# Mutating a minibinder against a nucleotide pyrophosphohydrolase

The starting design is a 64-residue minibinder with no well-defined position on its target, a (deoxy)nucleoside triphosphate pyrophosphohydrolase from Microbacteriaceae. All structures and effects described here come from a structural model and remain unverified by experiment.

Target sequence: MVTSHMGAAVSEHIAVVAAVIIDSSDGMVLRTRRKRGLRSGGLWEFPGGKVEPGETAAGALKREIEEELGIHVVVGTALCSTNTVTSAGEIELTCMWAQLISARPTTSTDHDLLEWHSPREMPDIGWCQPDLEAVQLLRAGALPVP

Starting binder: MELESIELKNNILIAHFKKDRTEEEQKEIAKKIKEELKKLGIEIWAFDLDPKENRAIFPLSKLQ

In silico complex, binder last:
């Protein structure tokens, strides 16, 4: 039995963060492909995860990226937010700029392919739907702001 | 602004706070550090505040 409730048609709100990770040495941005067998397997995403109780968005992102990819990032400001209404509730995805401060990742717990692309030339097919807004902003020339 | 120390390695500035600073005080000090860097012509777009490690990390590298 679901005990949570909020809003008219939606009973739960889930905050999810994703990292638009920049390697500042060449300006390239990481995209990752979800392993088959996982939710949305075979689709590209910016890596991230749920914000847990007591976490800030930036703290959650730093943690998720370290857990999944074994790298260190410094989180900047939000690029965009997208709300998706599902049968289980509302999901808010916030894509945040992140600067790589360690070596690039070579493996991932959740992903089977890691690619680095210039933002303006980021491929725009094969993505998870919530990530598409961030992809289009990158292709249009969005940059981190101070 | 009172820091225990500052170090610069690989174009990353690390500010170590004195142990008696609260998280809110650390946030204020980090904001002032960002402002001082801006006065020197160094604009950063991200920094990491780590209260558990008593430090803030400011990558100084610019996008290529």
């Amino acid at each position: 039995m679901v005990t949570s409730h909020m809003g008219a048609a939606v009973s739960e709100h889930i905050a999810v963060v994703a990292a638009v990770i920049i390697d500042s040495s060449d300006g390239m941005v990481l995209r990752t492909r979800r392993k088959r067998g996982l939710r949305s397997g075979g689709l590209w995403e910016f890596p991230g995860g749920k914000v847990e109780p007591g976490e800030t968005a930036a703290g959650a992102l730093k943690r998720e990226i370290e857990e999944e990819l074994g790298i260190h990032v410094v989180v900047g400001t939000a690029l965009c937010s997208t709300n998706t209404v599902t049968s289980a509730g509302e999901i808010e995805l916030t894509c945040m700029w992140a600067q790589l401060i360690s070596a690039r990742p070579t493996t991932s717990t959740d992903h089977d392919l890691l690619e680095w692309h210039s933002p303006r030339e980021m491929p725009d097919i094969g993505w998870c739907q919530p990530d598409l807004e961030a992809v289009q902003l990158l292709r249009a020339g969005a940059l981190p702001v101070p | 602004m009172e820091l225990e120390s500052i170090e610069l390695k690989n174009n990353i500035l690390i500010a170590h706070f004195k142990k008696d600073r609260t998280e809110e005080e650390q946030k204020e000090i980090a904001k002032k550090i960002k402002e001082e860097l801006k006065k020197l012509g160094i604009e950063i777009w991200a920094f990491d505040l780590d209260p558990k490690e008593n430090r803030a990390i400011f990558p100084l590298s610019k996008l290529q």

Each variant is compared with the parent, the best design up to that point. Mutations are always in the binder.

## The binder's middle loop, third strand and tail

Would Glu43His together with Leu63Asp hurt the binder's grip on the target?

Prediction: Yes, it would weaken binding. The middle loop loses a negative charge and the C-terminal tail gains one. Neither design docks reliably, so the effects cannot be separated or traced to contacts.

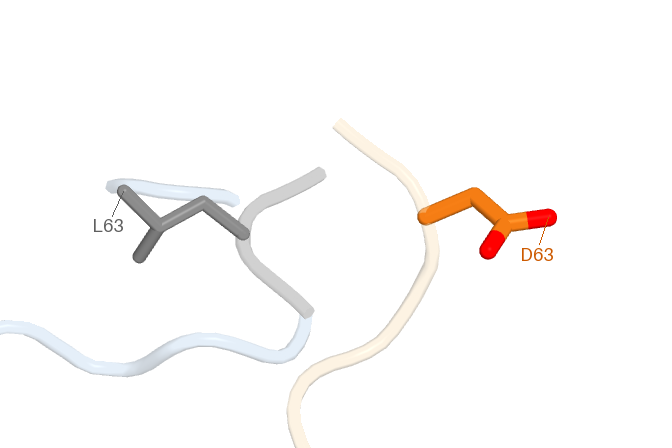
Leu63Asp, with the old side chain gray and the new one orange; target residues, blue in these close-ups, are too distant to appear here. Here and below, any dashes link polar atoms that lie close in one sampled model; the text goes by what most predictions agree on, which may be fewer bonds.

Does the binder bind the target better with Ala46Gly?

Prediction: No, worse. Glycine removes a methyl group and may loosen the middle loop, though there is no settled interface to confirm this.

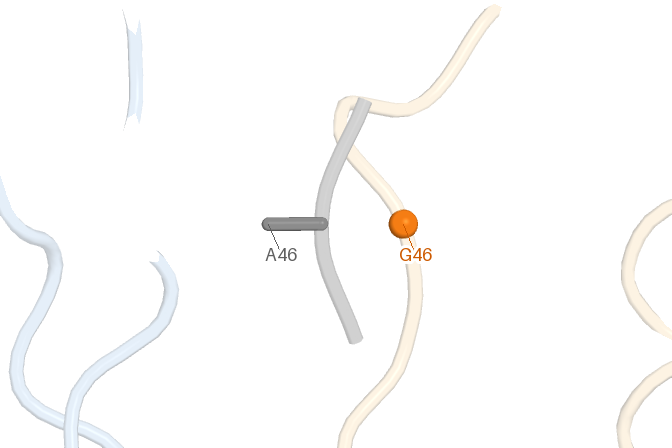
Ala46Gly, with no target residue near enough to draw.

How would binding shift if the binder took on Asp48Ala?

Prediction: It would likely weaken. The third strand loses a carboxylate that could pair with a positive charge, but placement is too uncertain, before and after, to identify a partner.

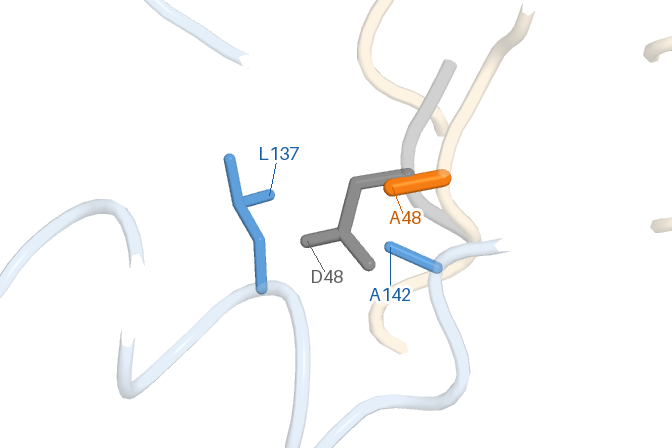
Asp48Ala, shown with target Leu137 and Ala142.

Would Gln64Thr hurt the binder's grip?

Prediction: No, binding should hold about steady. The shorter threonine at the tail's tip grazes target Leu143, apparently too lightly to matter. The parent stays.

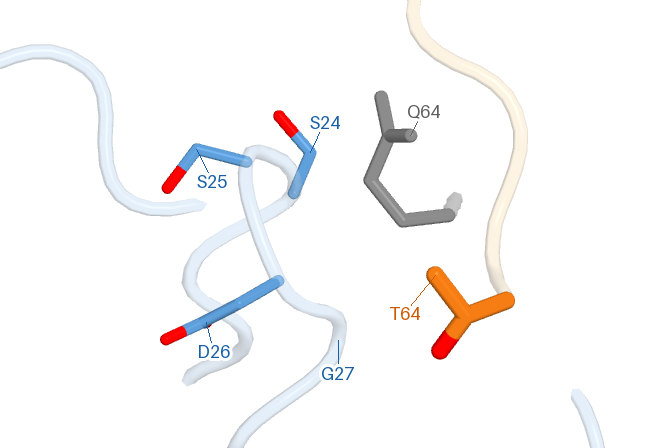
Gln64Thr, shown with target Ser24, Ser25, Asp26 and Gly27.

Does the binder bind better with Ala46Val and Gln64Leu?

Prediction: No, worse. Both mutations add hydrophobic surface, to the middle loop and tail respectively, yet the binder remains unsettled. Neither can be blamed individually.

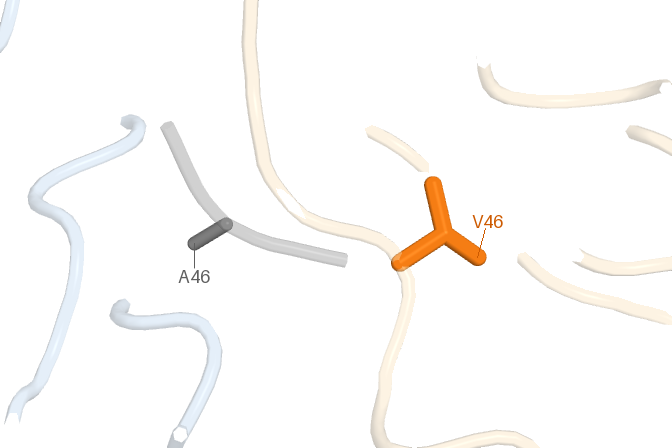
Ala46Val, with no target residue within drawing range.

How would binding shift with Ala46Arg?

Prediction: It would likely weaken. A long, positively charged side chain replaces the methyl group, and no dependable contacts emerge to explain the loss.

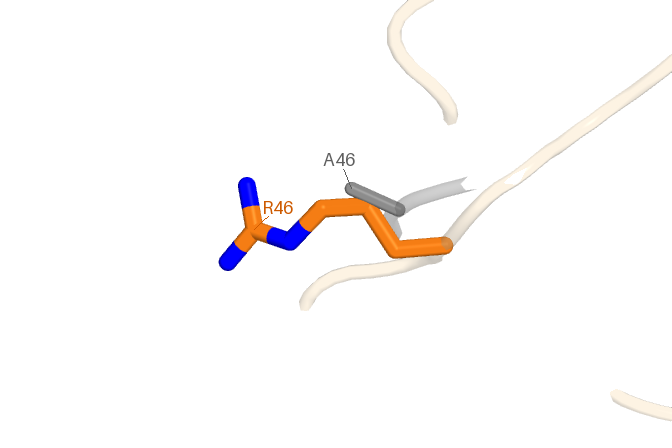
Ala46Arg, with no target residue close enough to show.

Would Ala46Asn hurt the binder's grip?

Prediction: Yes, it would weaken binding. The amide offers hydrogen bonds, but the binder still finds no definite position. Alanine seems preferable to smaller, charged and polar replacements alike.

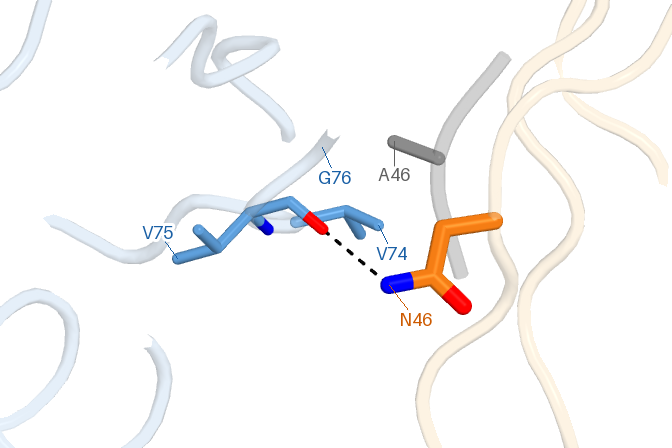
Ala46Asn, shown with target Val74, Val75 and Gly76.

Does the binder bind better with Lys62Arg?

Prediction: No, about the same. Arginine preserves the tail's positive charge and only brushes target Ser24. The starting design remains the parent.

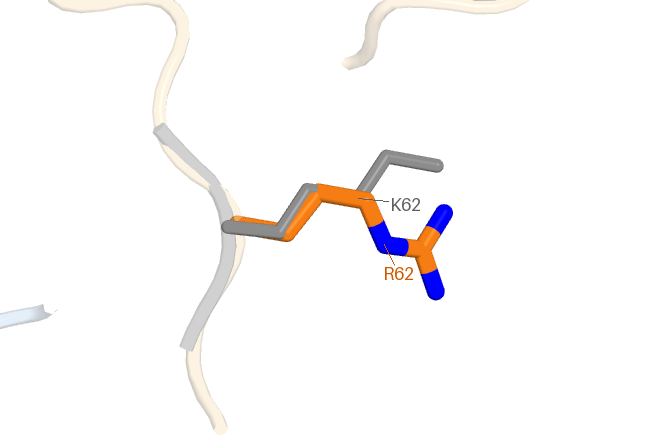
Binder Lys62Arg, with no target residue near enough to draw.

How would binding shift if the binder took on Ser61Gln?

Prediction: It would probably strengthen. Where the serine had no reliable partner, glutamine rests against Ser24 and Ser25 in a target loop. Its longer reach and polar tip plausibly suit these small hydroxyl-bearing residues. The binder now has a defined position, and this variant becomes the parent.

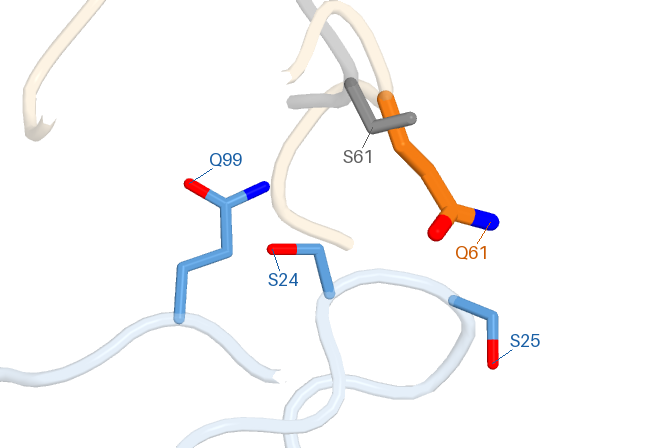
Ser61Gln, shown with target Ser24, Ser25 and Gln99.

Would Gln61Leu hurt the binder's grip?

Prediction: Yes, it would weaken binding greatly. Glutamine's contacts with target Ser24 and Ser25 give way to uncertain docking. Leucine has bulk but no polar tip, while the original serine is polar but short, suggesting that this spot rewards reach and polarity together.

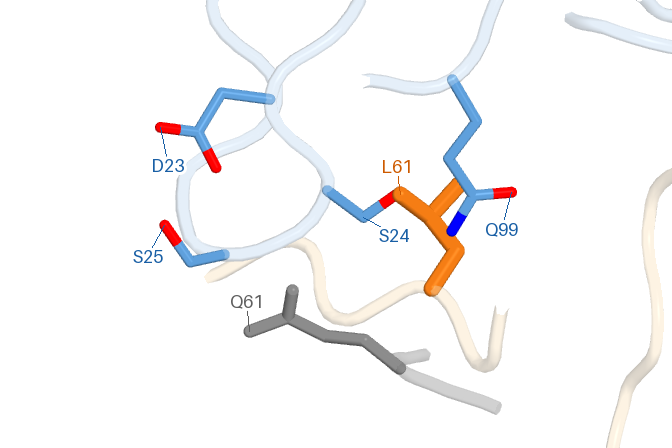
Gln61Leu, shown with target Asp23, Ser24, Ser25 and Gln99.

## The binder's helix and loops along the target's strands and C-terminus

Does the binder bind better with Trp45Phe and Leu63Lys?

Prediction: No, far worse. In the parent, Trp45 lies against target Ile22, Trp97, Ala98, Gln99 and Pro144 and hydrogen-bonds to Gln99. Leu63 meets target Ile22, Ser24 and Pro144. Phenylalanine is smaller and lacks tryptophan's ring NH, while lysine brings charge to a largely nonpolar patch. Either could account for the loss of a defined position.

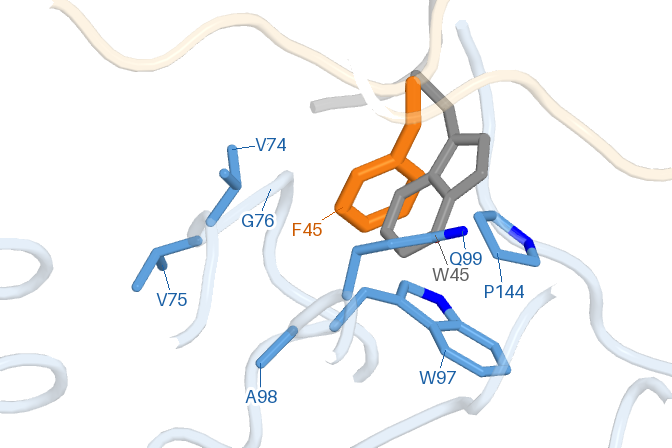
Trp45Phe, shown with target residues including Trp97, Ala98, Gln99 and Pro144.

How would binding shift with Gln26Lys?

Prediction: It would likely weaken sharply. Gln26, in the binder's first helix, has no consistent contact with the target, yet adding a positive charge here leaves the docking uncertain. The contacts do not explain this.

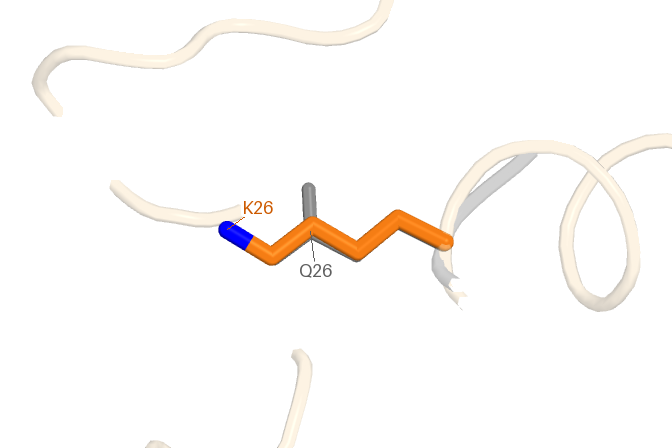
Gln26Lys, with no target residue within drawing range.

Would Lys34Glu hurt the binder's grip?

Prediction: Yes, it would weaken binding severely. Lys34, in the same helix, just reaches Pro146, the target's last residue, and with glutamate the binder no longer settles. Repulsion from the target's terminal carboxylate is conceivable, but so light a contact is thin evidence.

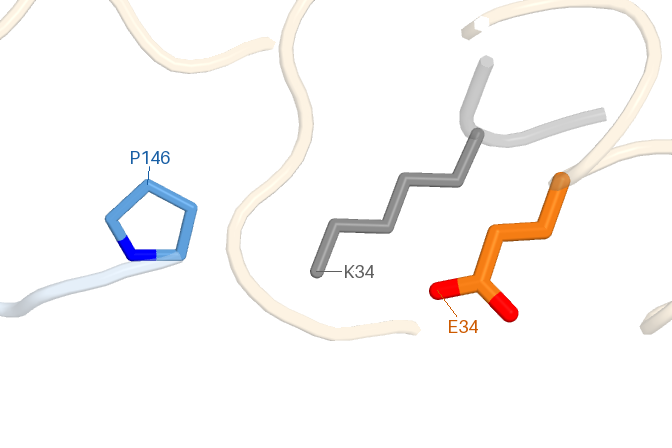
Lys34Glu, shown with target Pro146.

Does the binder bind better with Leu63Lys alone?

Prediction: No, far worse. Leucine's packing against target Ile22, Ser24 and Pro144 disappears along with reliable docking, probably because a charge is unwelcome beside isoleucine and proline. This fits the earlier variant containing Leu63Asp. It also shows that Leu63Lys suffices for a large loss, leaving the effect of Trp45Phe unknown.

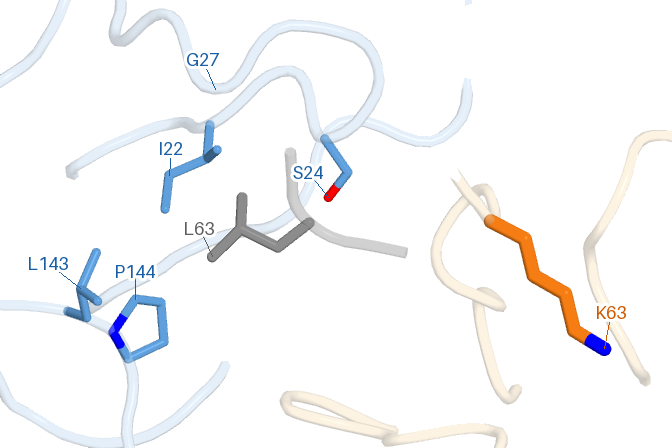
Leu63Lys, shown with target residues including Ile22, Ser24 and Pro144.

How would binding shift if the binder took on Ala46Phe?

Prediction: It would likely weaken a great deal. Ala46 sits against Val74 on a target strand, and with phenylalanine the binder loses its defined position. The ring may crowd a space suited to a methyl group. That reading agrees with the larger replacements tried earlier, while glycine would leave the space unfilled.

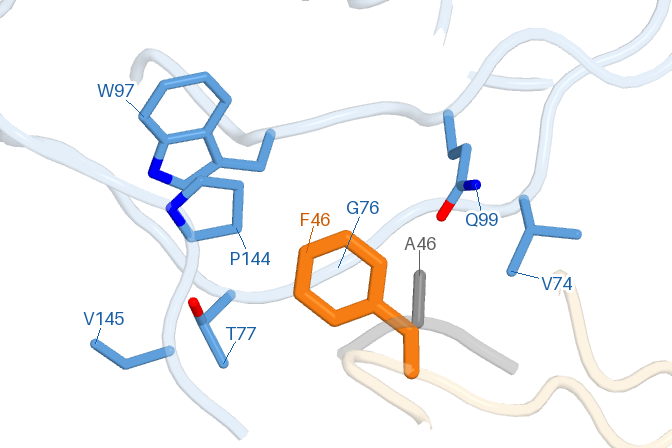
Ala46Phe, shown with target residues including Val74, Gly76, Trp97 and Gln99.

Would Ile44Pro together with binder Lys62Tyr hurt the grip on the target?

Prediction: No, it would improve it greatly. Pro44 skims target Pro146 just as isoleucine did, though it may stiffen the middle loop. The binder's Lys62 only grazed target Ser24, whereas Tyr62 packs against target Pro144, and aromatic rings often pair well with proline.

The whole binder also shifts. Its Asn10 gains contacts with target Ser24 and Ser25, including a backbone hydrogen bond to Ser24. Packing is lost between binder Asp48 and target Lys62, binder Pro59 and target Ile101, and binder Gln61 and target Ser24. Neither mutation can take sole credit, and both pass into the new parent.

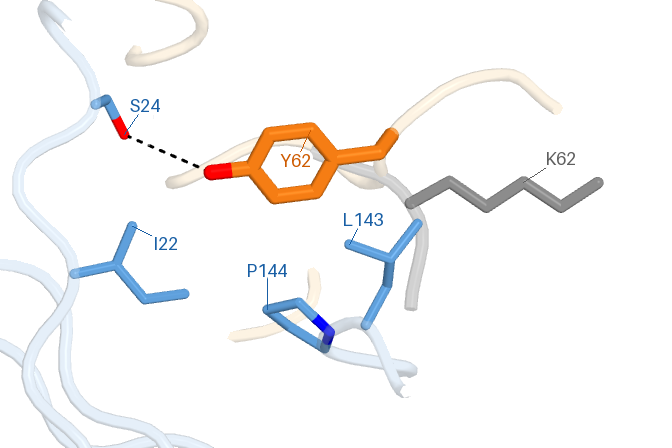
Binder Lys62Tyr, shown with target Ile22, Ser24, Leu143 and Pro144.

## The binder's strands around target Val74

Does the binder bind better with Pro59Arg?

Prediction: No, far worse. Pro59, in the fourth strand, nestles against target Val74 and Gln99, and the arginine variant has no reliable placement. A long, charged side chain probably fits poorly where a compact nonpolar ring sat, and the backbone also loses proline's constraint.

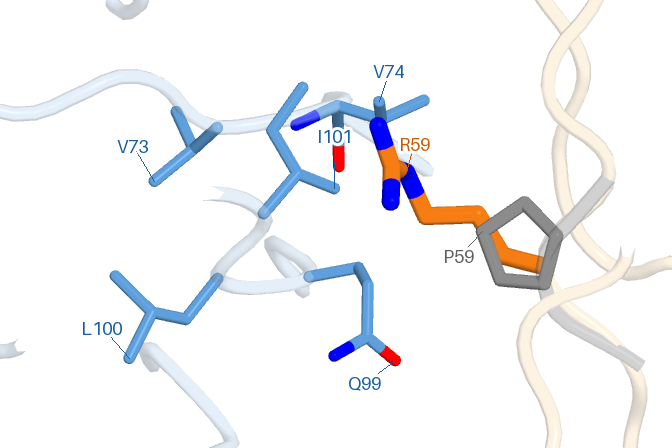
Pro59Arg, shown with target residues including Val74, Gln99 and Ile101.

How would binding shift with Asp48Glu?

Prediction: It would probably strengthen. Asp48 forms a salt bridge with Lys62 on a target helix and packs against target Val74. Glutamate keeps both interactions and adds packing and a hydrogen bond with target His72. The extra methylene seems to let one carboxylate reach two partners, and a useful charge here would also fit the loss seen with Asp48Ala. This mutation is kept.

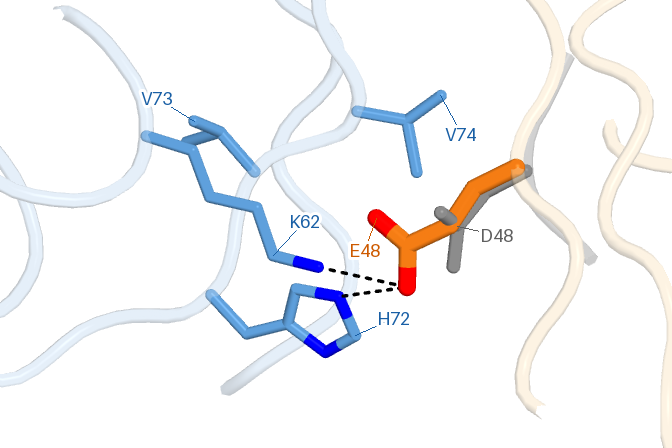
Asp48Glu, shown with target Lys62, His72, Val73 and Val74.

## The whole interface

The best design carries Ile44Pro, Asp48Glu, Ser61Gln and Lys62Tyr. It is predicted to bind far better than the starting design, with a confidently modelled interface.

Final binder: MELESIELKNNILIAHFKKDRTEEEQKEIAKKIKEELKKLGIEPWAFELDPKENRAIFPLQYLQ

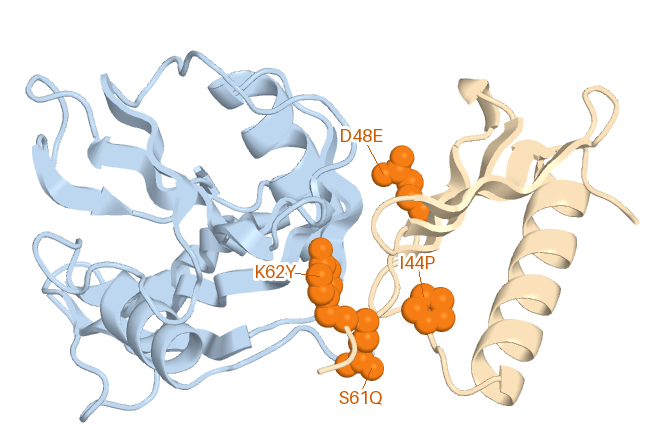
The final complex, with the target pale blue, the binder pale orange and the side chains that differ from the start as orange spheres.

The predictions favor a binder that covers the target's strands around Val74 and Gln99 with nonpolar side chains. Binder Trp45 makes the broadest contact, spanning target Gly76, Trp97 to Gln99, and Pro144 to Pro146, which suggests a place for a large aromatic ring. Binder Ile12, Ile57 and the compact Pro59 together cover target Val74, Gln99 and Ile101.

Around that core, the model favors polar groups with the right reach. Binder Glu48 links target Lys62 and His72, Asn10 meets target Ser24 and Ser25, and Glu43 rests against target Pro146. Gln61 and the Pro44–Tyr62 pair bring predicted gains along the way, although none is a main contact in the final complex.

The predictions argue against replacing binder Ala46, removing the acid at position 48, or putting leucine at 61, arginine at 59 or lysine at 63. They also disfavor Gln26Lys and Lys34Glu, so even helix positions with little or no target contact deserve caution.